Engineer: The target is a DUF4274 domain-containing protein from Paracoccaceae: MAAFAAMDWNNSSEREQLDAVRRARPDELNQILCEYDWSLYPETVLGWASAQRGITLCAAITGFFNADPMRFNYLPRSDVPAQYHGICRLLDTMAQRVNAGFYLPNVTHIPCIQQKTLRAWMHYQQEDVIDNRRGRWVFEDELIAPLLNPVSQSVSGQAGRSEPEASGFPDLGALVKPLMNF

The starting minibinder is: SFDIVDFAYRIMRFYVDAGLYPTFEELKREFRDRGLSREEAREVLERQRDELRRRGDPFADQVTSFLRQLDE

Modelled complex:
Amino acid sequence: MAAFAAMDWNNSSEREQLDAVRRARPDELNQILCEYDWSLYPETVLGWASAQRGITLCAAITGFFNADPMRFNYLPRSDVPAQYHGICRLLDTMAQRVNAGFYLPNVTHIPCIQQKTLRAWMHYQQEDVIDNRRGRWVFEDELIAPLLNPVSQSVSGQAGRSEPEASGFPDLGALVKPLMNF
Amino acid sequence: SFDIVDFAYRIMRFYVDAGLYPTFEELKREFRDRGLSREEAREVLERQRDELRRRGDPFADQVTSFLRQLDE
């Protein structure tokens, strides 16, 4: 735990990062999926993490959106620049696992920004159906619905009901929106 | 028939609706990747600016700056 949390991810080699995630517990892997900088080594590090048992749906979805997938979602495959082919294949695999029910249906408290992103994504997915279009990554409504329909809270508490961000996770370097710096 | 301006506008709107406010460099890359002309890109930005103004969203000022940069 302390060695994993103390690792300087922005200055570690790809091999060091892979070794770290191979030793990581599920809670550490879920944290990595939520916080990893996609400009580093996502194919290696998140390829491993996203394939493990004990990964939550929340972490998988958060990691998916940290890759900025809307940028590629409607590009013909031949128009995706070659340097992003590996990232897009990882996103393909993660989306397939979501739709296969591979991830634990962990039900509520995704960070506010990812919740907004997921709501927008599902809305645009519905517009695509109406307009007879399909993006590259389509999520099954039934599998996503628990993330969008948290246990009801009274709307009478409107003024004070802000949810804290996932501040309990250490900052592993990169933030929500990746920069495509290849 | 496919309306490239409407499609690009909807993608930009997705980022704004998600709170992922794009930079001008990101938008230029997106417009180039989708094959928008300069005039088509202007129409996307104008439509987004007008919608943001209607909402009272201060990102409208950033989109106004993007329109100036597009003309440069």
């Amino acid at each position: 735990m302390a060695a994993f949390a103390a690792m300087d991810w922005n200055n570690s080699s790809e091999r060091e990062q892979l070794d770290a995630v191979r030793r990581a517990r599920p809670d550490e892997l879920n944290q990595i999926l939520c916080e990893y900088d996609w400009s580093l080594y996502p194919e290696t590090v998140l390829g491993w993490a996203s394939a493990q048992r004990g990964i939550t749906l929340c972490a998988a979805i958060t990691g998916f959106f940290n890759a900025d997938p809307m940028r590629f979602n409607y590009l013909p495959r031949s128009d995706v620049p070659a340097q992003y082919h590996g990232i897009c294949r990882l996103l393909d695999t993660m989306a397939q696992r979501v739709n296969a029910g591979f991830y634990l249906p962990n039900v509520t408290h995704i960070p506010c920004i990812q919740q907004k992103t997921l709501r927008a994504w599902m809305h645009y997915q519905q517009e695509d159906v109406i307009d007879n279009r399909r993006g590259r990554w389509v999520f099954e409504d039934e599998l996503i619905a628990p993330l969008l329909n948290p246990v009801s809270q009274s709307v009478s508490g409107q003024a004070g009901r802000s949810e804290p961000e996932a501040s309990g996770f250490p900052d592993l370097g990169a933030l929500v929106k990746p920069l495509m710096n290849f | 028939s496919f309306d490239i301006v409407d499609f690009a506008y909807r993608i930009m709107r997705f980022y704004v609706d998600a709170g992922l406010y794009p930079t001008f460099e990101e938008l230029k890359r997106e417009f180039r990747d989708r094959g928008l002309s300069r005039e088509e890109a202007r129409e996307v930005l104008e439509r987004q600016r007008d919608e943001l103004r209607r909402r009272g969203d201060p990102f409208a000022d950033q989109v106004t700056s993007f329109l100036r940069q597009l003309d440069e």

Analyst: All structures and binding effects here come from predicted complexes and their interface scores, not from measurement.

Engineer: The first step is F14I. In binder helix 1, F14 rests against target M70, A120, W121 and Y124, and its backbone hydrogen-bonds to Y124. What happens?

Analyst: Predicted affinity is lower, and the binder has no reliable placement. Isoleucine probably cannot cover this hydrophobic patch as the ring does.

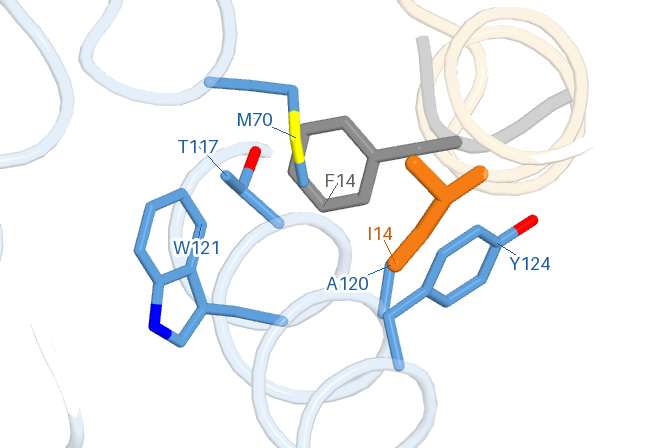
F14I overlaid on the parent's pose, with the old side chain gray, the new one orange, and target M70, A120, W121 and Y124 blue. Throughout, dashed lines are the polar contacts of just the one model drawn; a bond that most other predictions lack is treated as absent in the text.

Engineer: What about F14T, at the same patch?

Analyst: It scores below the parent sequence, with an uncertain pose. Small, polar threonine likely leaves the patch poorly filled.

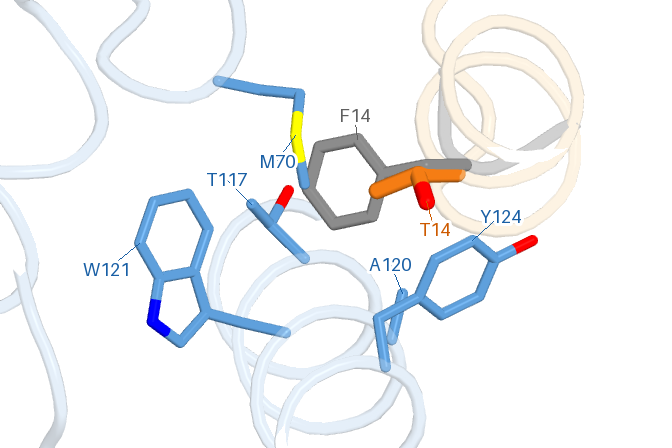
F14T overlaid on the parent's pose, near target M70, W121 and Y124.

Engineer: And a longer side chain there, F14R?

Analyst: That is predicted to diminish binding, and no clear complex emerges. Burying a charge among those residues is probably costly.

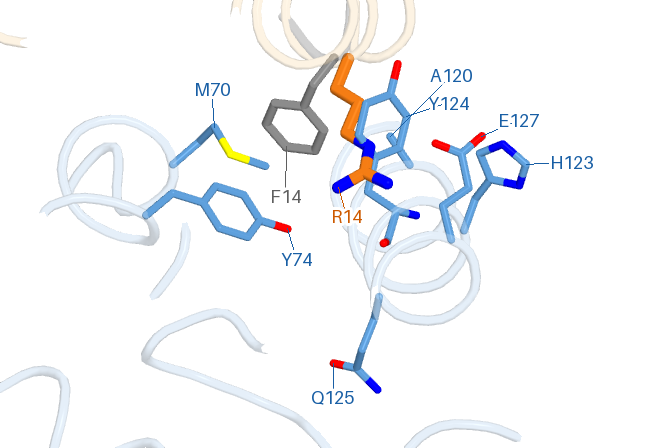
F14R overlaid on the parent's pose, near target M70, Y124 and E127.

Engineer: Binder A18, one turn along, touches target T117. How does A18G fare?

Analyst: Predicted affinity is lower, without a dependable pose. Glycine removes the contacting methyl group and may also loosen the helix.

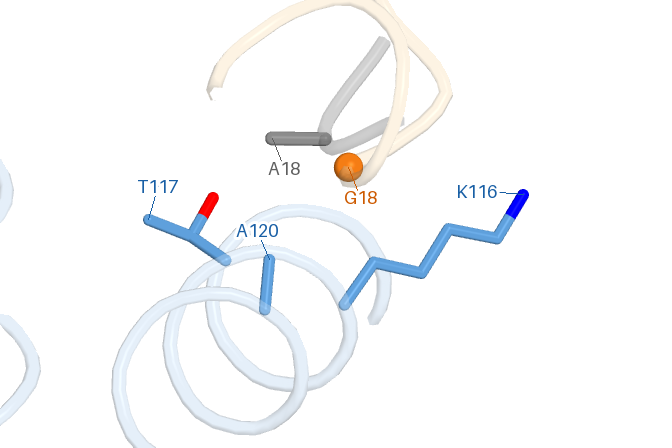
A18G beside target K116, T117 and A120.

Engineer: R34, in binder helix 2, only grazes target M70, R71, Y74 and L75. What does R34L do?

Analyst: It scores below the parent sequence, and its placement is unclear. Such faint contacts don't explain the loss.

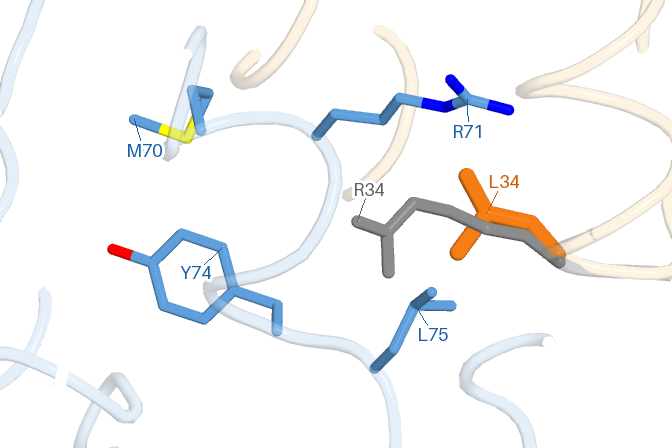
R34L overlaid on the parent's pose, near target M70, R71, Y74 and L75.

Engineer: Y15, in binder helix 1, lies against target D68 and M70, and hydrogen-bonds to D68 and the R71 backbone. What about Y15I?

Analyst: The change is predicted to diminish binding and leaves the pose unresolved. Isoleucine has neither the ring nor the hydroxyl, and either could matter.

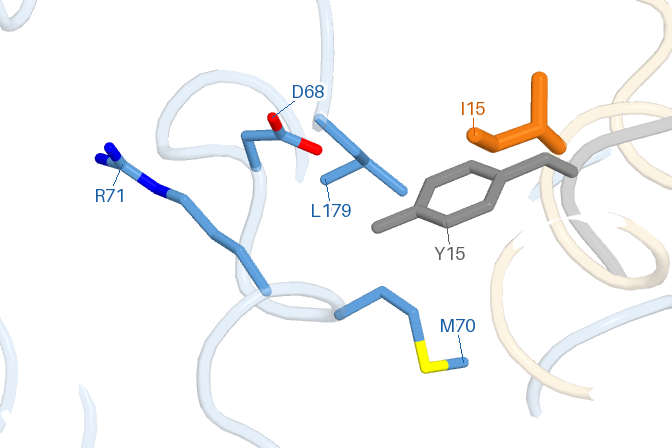
Y15I with target D68, M70, R71 and L179.

Engineer: Back at the binder's lightly touching R34, how does R34I compare?

Analyst: Predicted affinity is lower, with no trustworthy pose. The contacts again offer little explanation. The starting design remains the parent sequence.

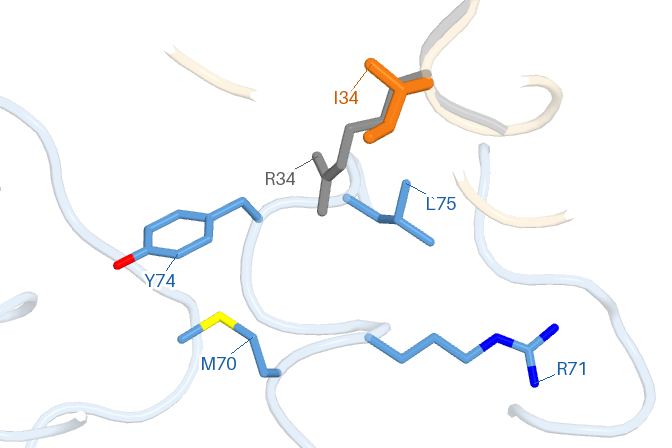
R34I overlaid on the parent's pose, near target M70, R71, Y74 and L75.

Engineer: I11, in binder helix 1, sits against target M70 and Y74. What does I11V give?

Analyst: It is predicted to boost binding and becomes the parent sequence. V11 keeps M70 but releases Y74, while binder F2, F7 and R10 gain packing against target P76, L75 and R133, respectively. Removing one carbon may let the helix settle more snugly.

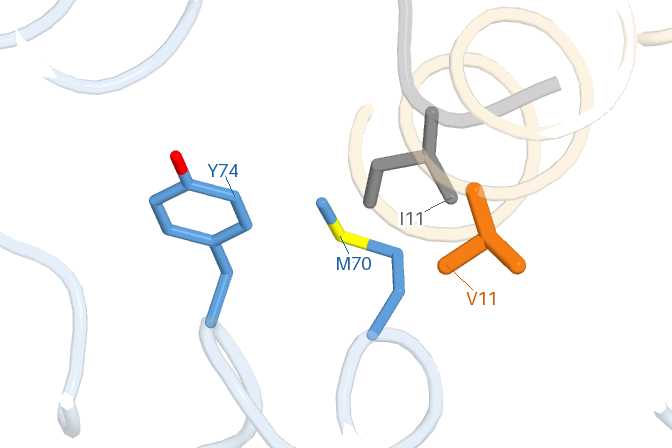
I11V beside target M70 and Y74.

Engineer: In this parent sequence, R29 of binder helix 2 hydrogen-bonds to the backbone of target M180. What follows from R29L?

Analyst: Predicted affinity is lower. Leucine touches M180 without that bond, and binder Y15 loses its packing against target D68. This stretch of backbone seems to prefer a hydrogen-bond donor.

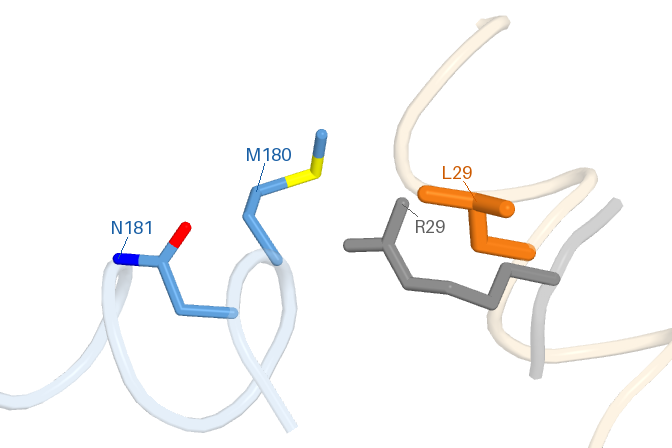
R29L beside target M180 and N181.

Engineer: Binder R34 now leans on target R71 and hydrogen-bonds to its backbone. How does R34L do in this setting?

Analyst: It scores far below the parent sequence, with no convincing pose. Leucine's side chain cannot make that bond, which may contribute, though the change also hurts where the bond is absent.

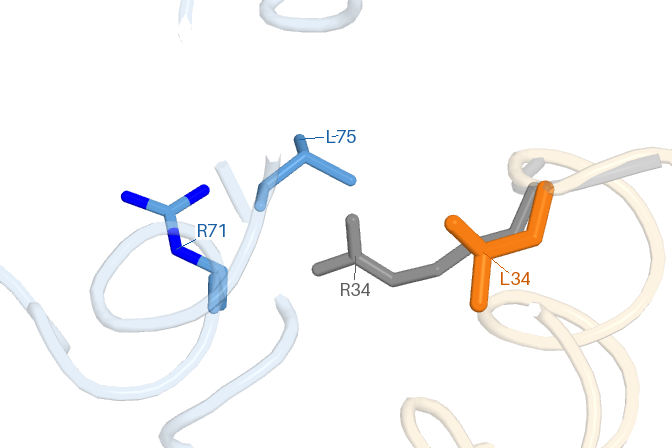
R34L overlaid on the parent's pose, near target R71 and L75.

Engineer: Binder Y15 now hydrogen-bonds to target D68 and lies against D68 and L179. What about Y15I here?

Analyst: Predicted affinity is much lower, and the binder's position is uncertain. Isoleucine probably cannot serve both an acidic partner and a hydrophobic one as tyrosine does.

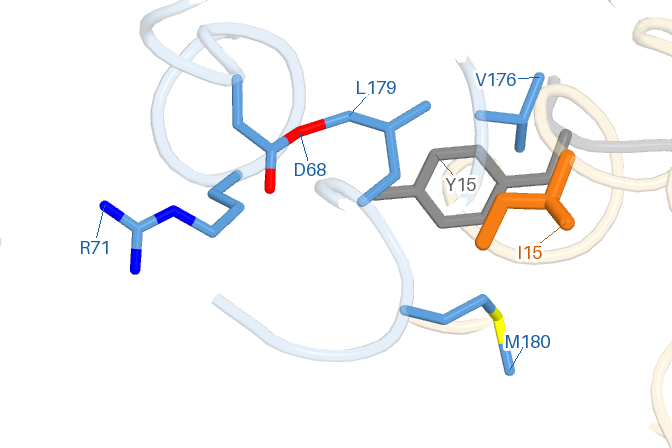
Y15I with target D68, R71 and L179.

Engineer: Binder F14 retains its original contacts and also reaches target T117. What does F14V do?

Analyst: It is predicted to diminish binding sharply, leaving no well-defined complex. As with isoleucine and threonine, a short, branched side chain seems a poor substitute for the broad ring.

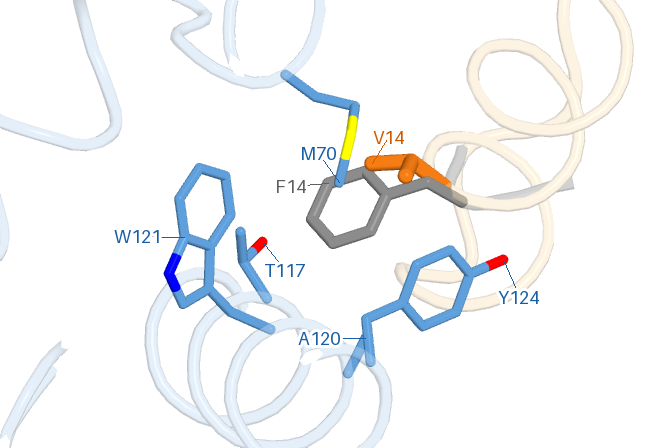
F14V overlaid on the parent's pose, near target M70, T117, W121 and Y124.

Engineer: F7, in binder helix 1, rests on target Y74 and L75. How does F7H fare?

Analyst: Predicted affinity is much higher, so F7H joins I11V in the parent sequence. H7 keeps both contacts and hydrogen-bonds to the backbone of target R71, while binder R34 loses its bond there. Binder E26 and E30 gain packing against target P178 and R71, respectively, and binder D33 gains a hydrogen bond to target Y84. Histidine likely suits this loop by offering both a flat ring and a polar nitrogen.

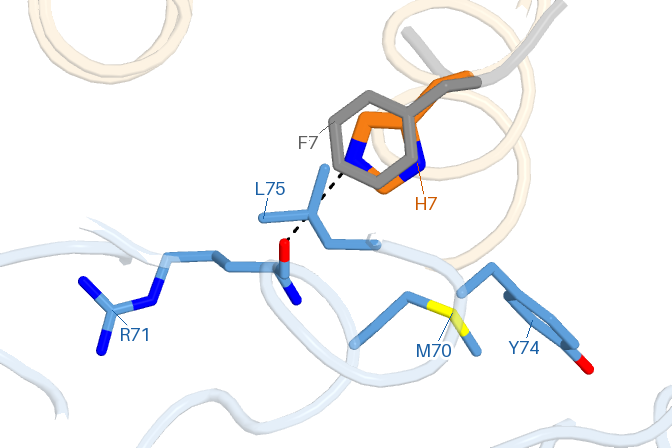
F7H with target M70, R71, Y74 and L75.

Engineer: E26, in binder helix 2, lies along target P178 and L179 and hydrogen-bonds to the L179 backbone. What about E26S?

Analyst: That scores below the parent sequence. The pose shifts, and serine only brushes target L175. Binder H7 loses its bond to target R71, and binder Y15 and L20 lose target L179. Serine is probably too short to hold the target's tail in place.

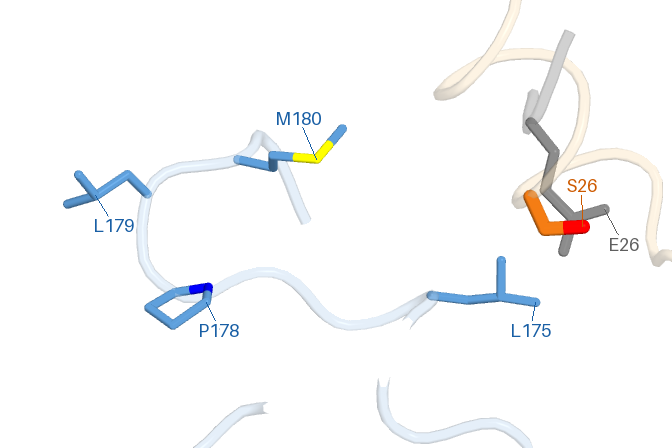
E26S with target L175, P178, L179 and M180.

Engineer: D33, on the same binder helix, has that hydrogen bond to target Y84. What does D33E do?

Analyst: It is predicted to diminish binding. E33 keeps the bond and adds packing against Y84, but binder H7 and E26 lose their bonds to the target backbone, and binder Y15 loses target L179. The extra length may improve one contact at the expense of others.

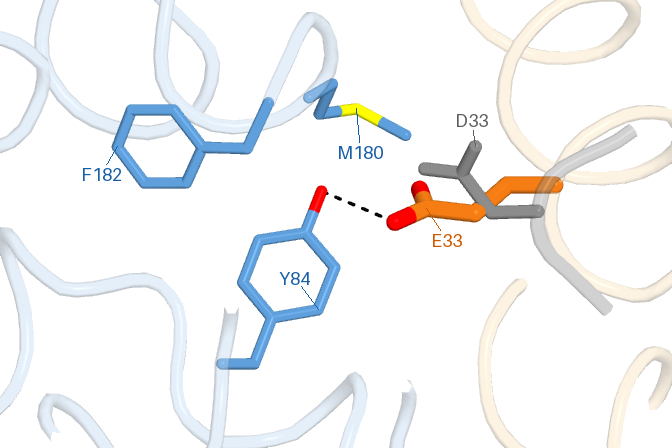
D33E beside target Y84, M180 and F182.

Engineer: Binder F14 still sits among target M70, T117, A120, W121 and Y124. How does F14M compare?

Analyst: It scores far below the parent sequence and cannot be placed reliably. Methionine is sizeable and hydrophobic, so the patch appears to need the ring's shape as well.

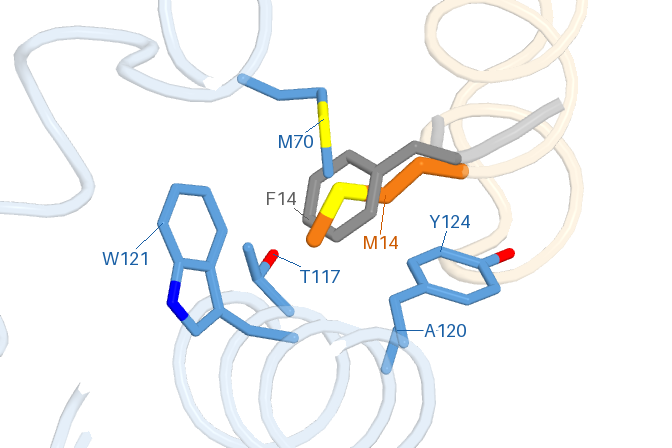
F14M with target M70, T117, A120, W121 and Y124.

Engineer: F2, in a binder loop, touches target L75 and P76. What happens with F2K?

Analyst: Predicted affinity is much lower. K2 finds no lasting partner. Binder R10 gains packing against target Y124 and a salt bridge to E127, and binder Y15 bonds to the target R71 backbone. However, binder H7 loses its R71 bond and L75 contact, and binder L20 loses target L179. F2 likely acts as a hydrophobic anchor for this end of the binder.

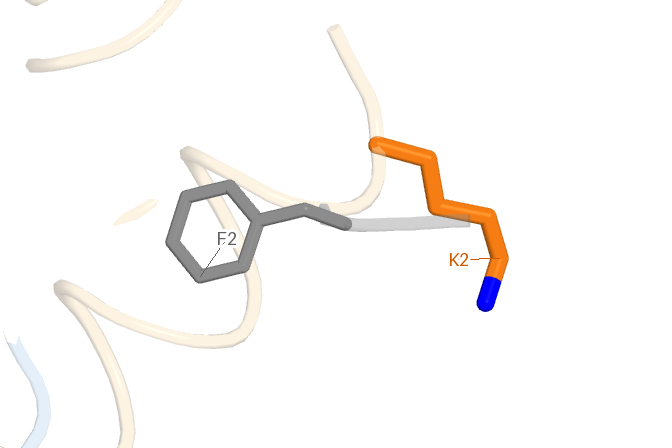
F2K with the parent binder overlaid on the new pose and no target residue close enough to draw.

Engineer: Which design comes out best?

Analyst: The one carrying I11V and F7H, which scores far above the start and has a confidently predicted interface: SFDIVDHAYRVMRFYVDAGLYPTFEELKREFRDRGLSREEAREVLERQRDELRRRGDPFADQVTSFLRQLDE

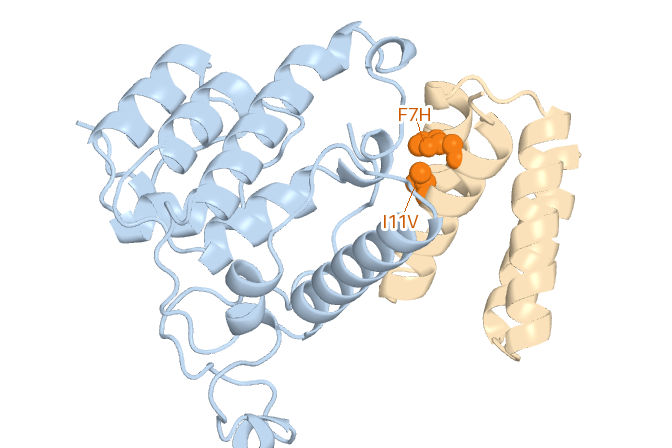
The whole final complex, with the target pale blue, the binder pale orange, and the changed side chains H7 and V11 as orange spheres.

Engineer: So what does this target want from a binder?

Analyst: The predictions favor rings at several binder positions: F14 in the target patch around M70, W121 and Y124, Y15 between D68 and L179, and F2 on L75 and P76. Binder position 7 does better with a ring that can also hydrogen-bond to the target R71 backbone, and position 11 with a compact valine against M70. Binder A18 is preferred over glycine beside target T117.

On binder helix 2, they favor long polar side chains, E26 and R29, reaching the backbone of the target's tail, and a short acid, D33, at target Y84. Binder R10, R13 and D17 make polar contacts with target D128, E127 and Y124, though no step tests them.

The changes they disfavor are non-aromatic replacements at binder positions 2, 14 and 15, aliphatic replacements for R29 or R34, shortening E26 and lengthening D33.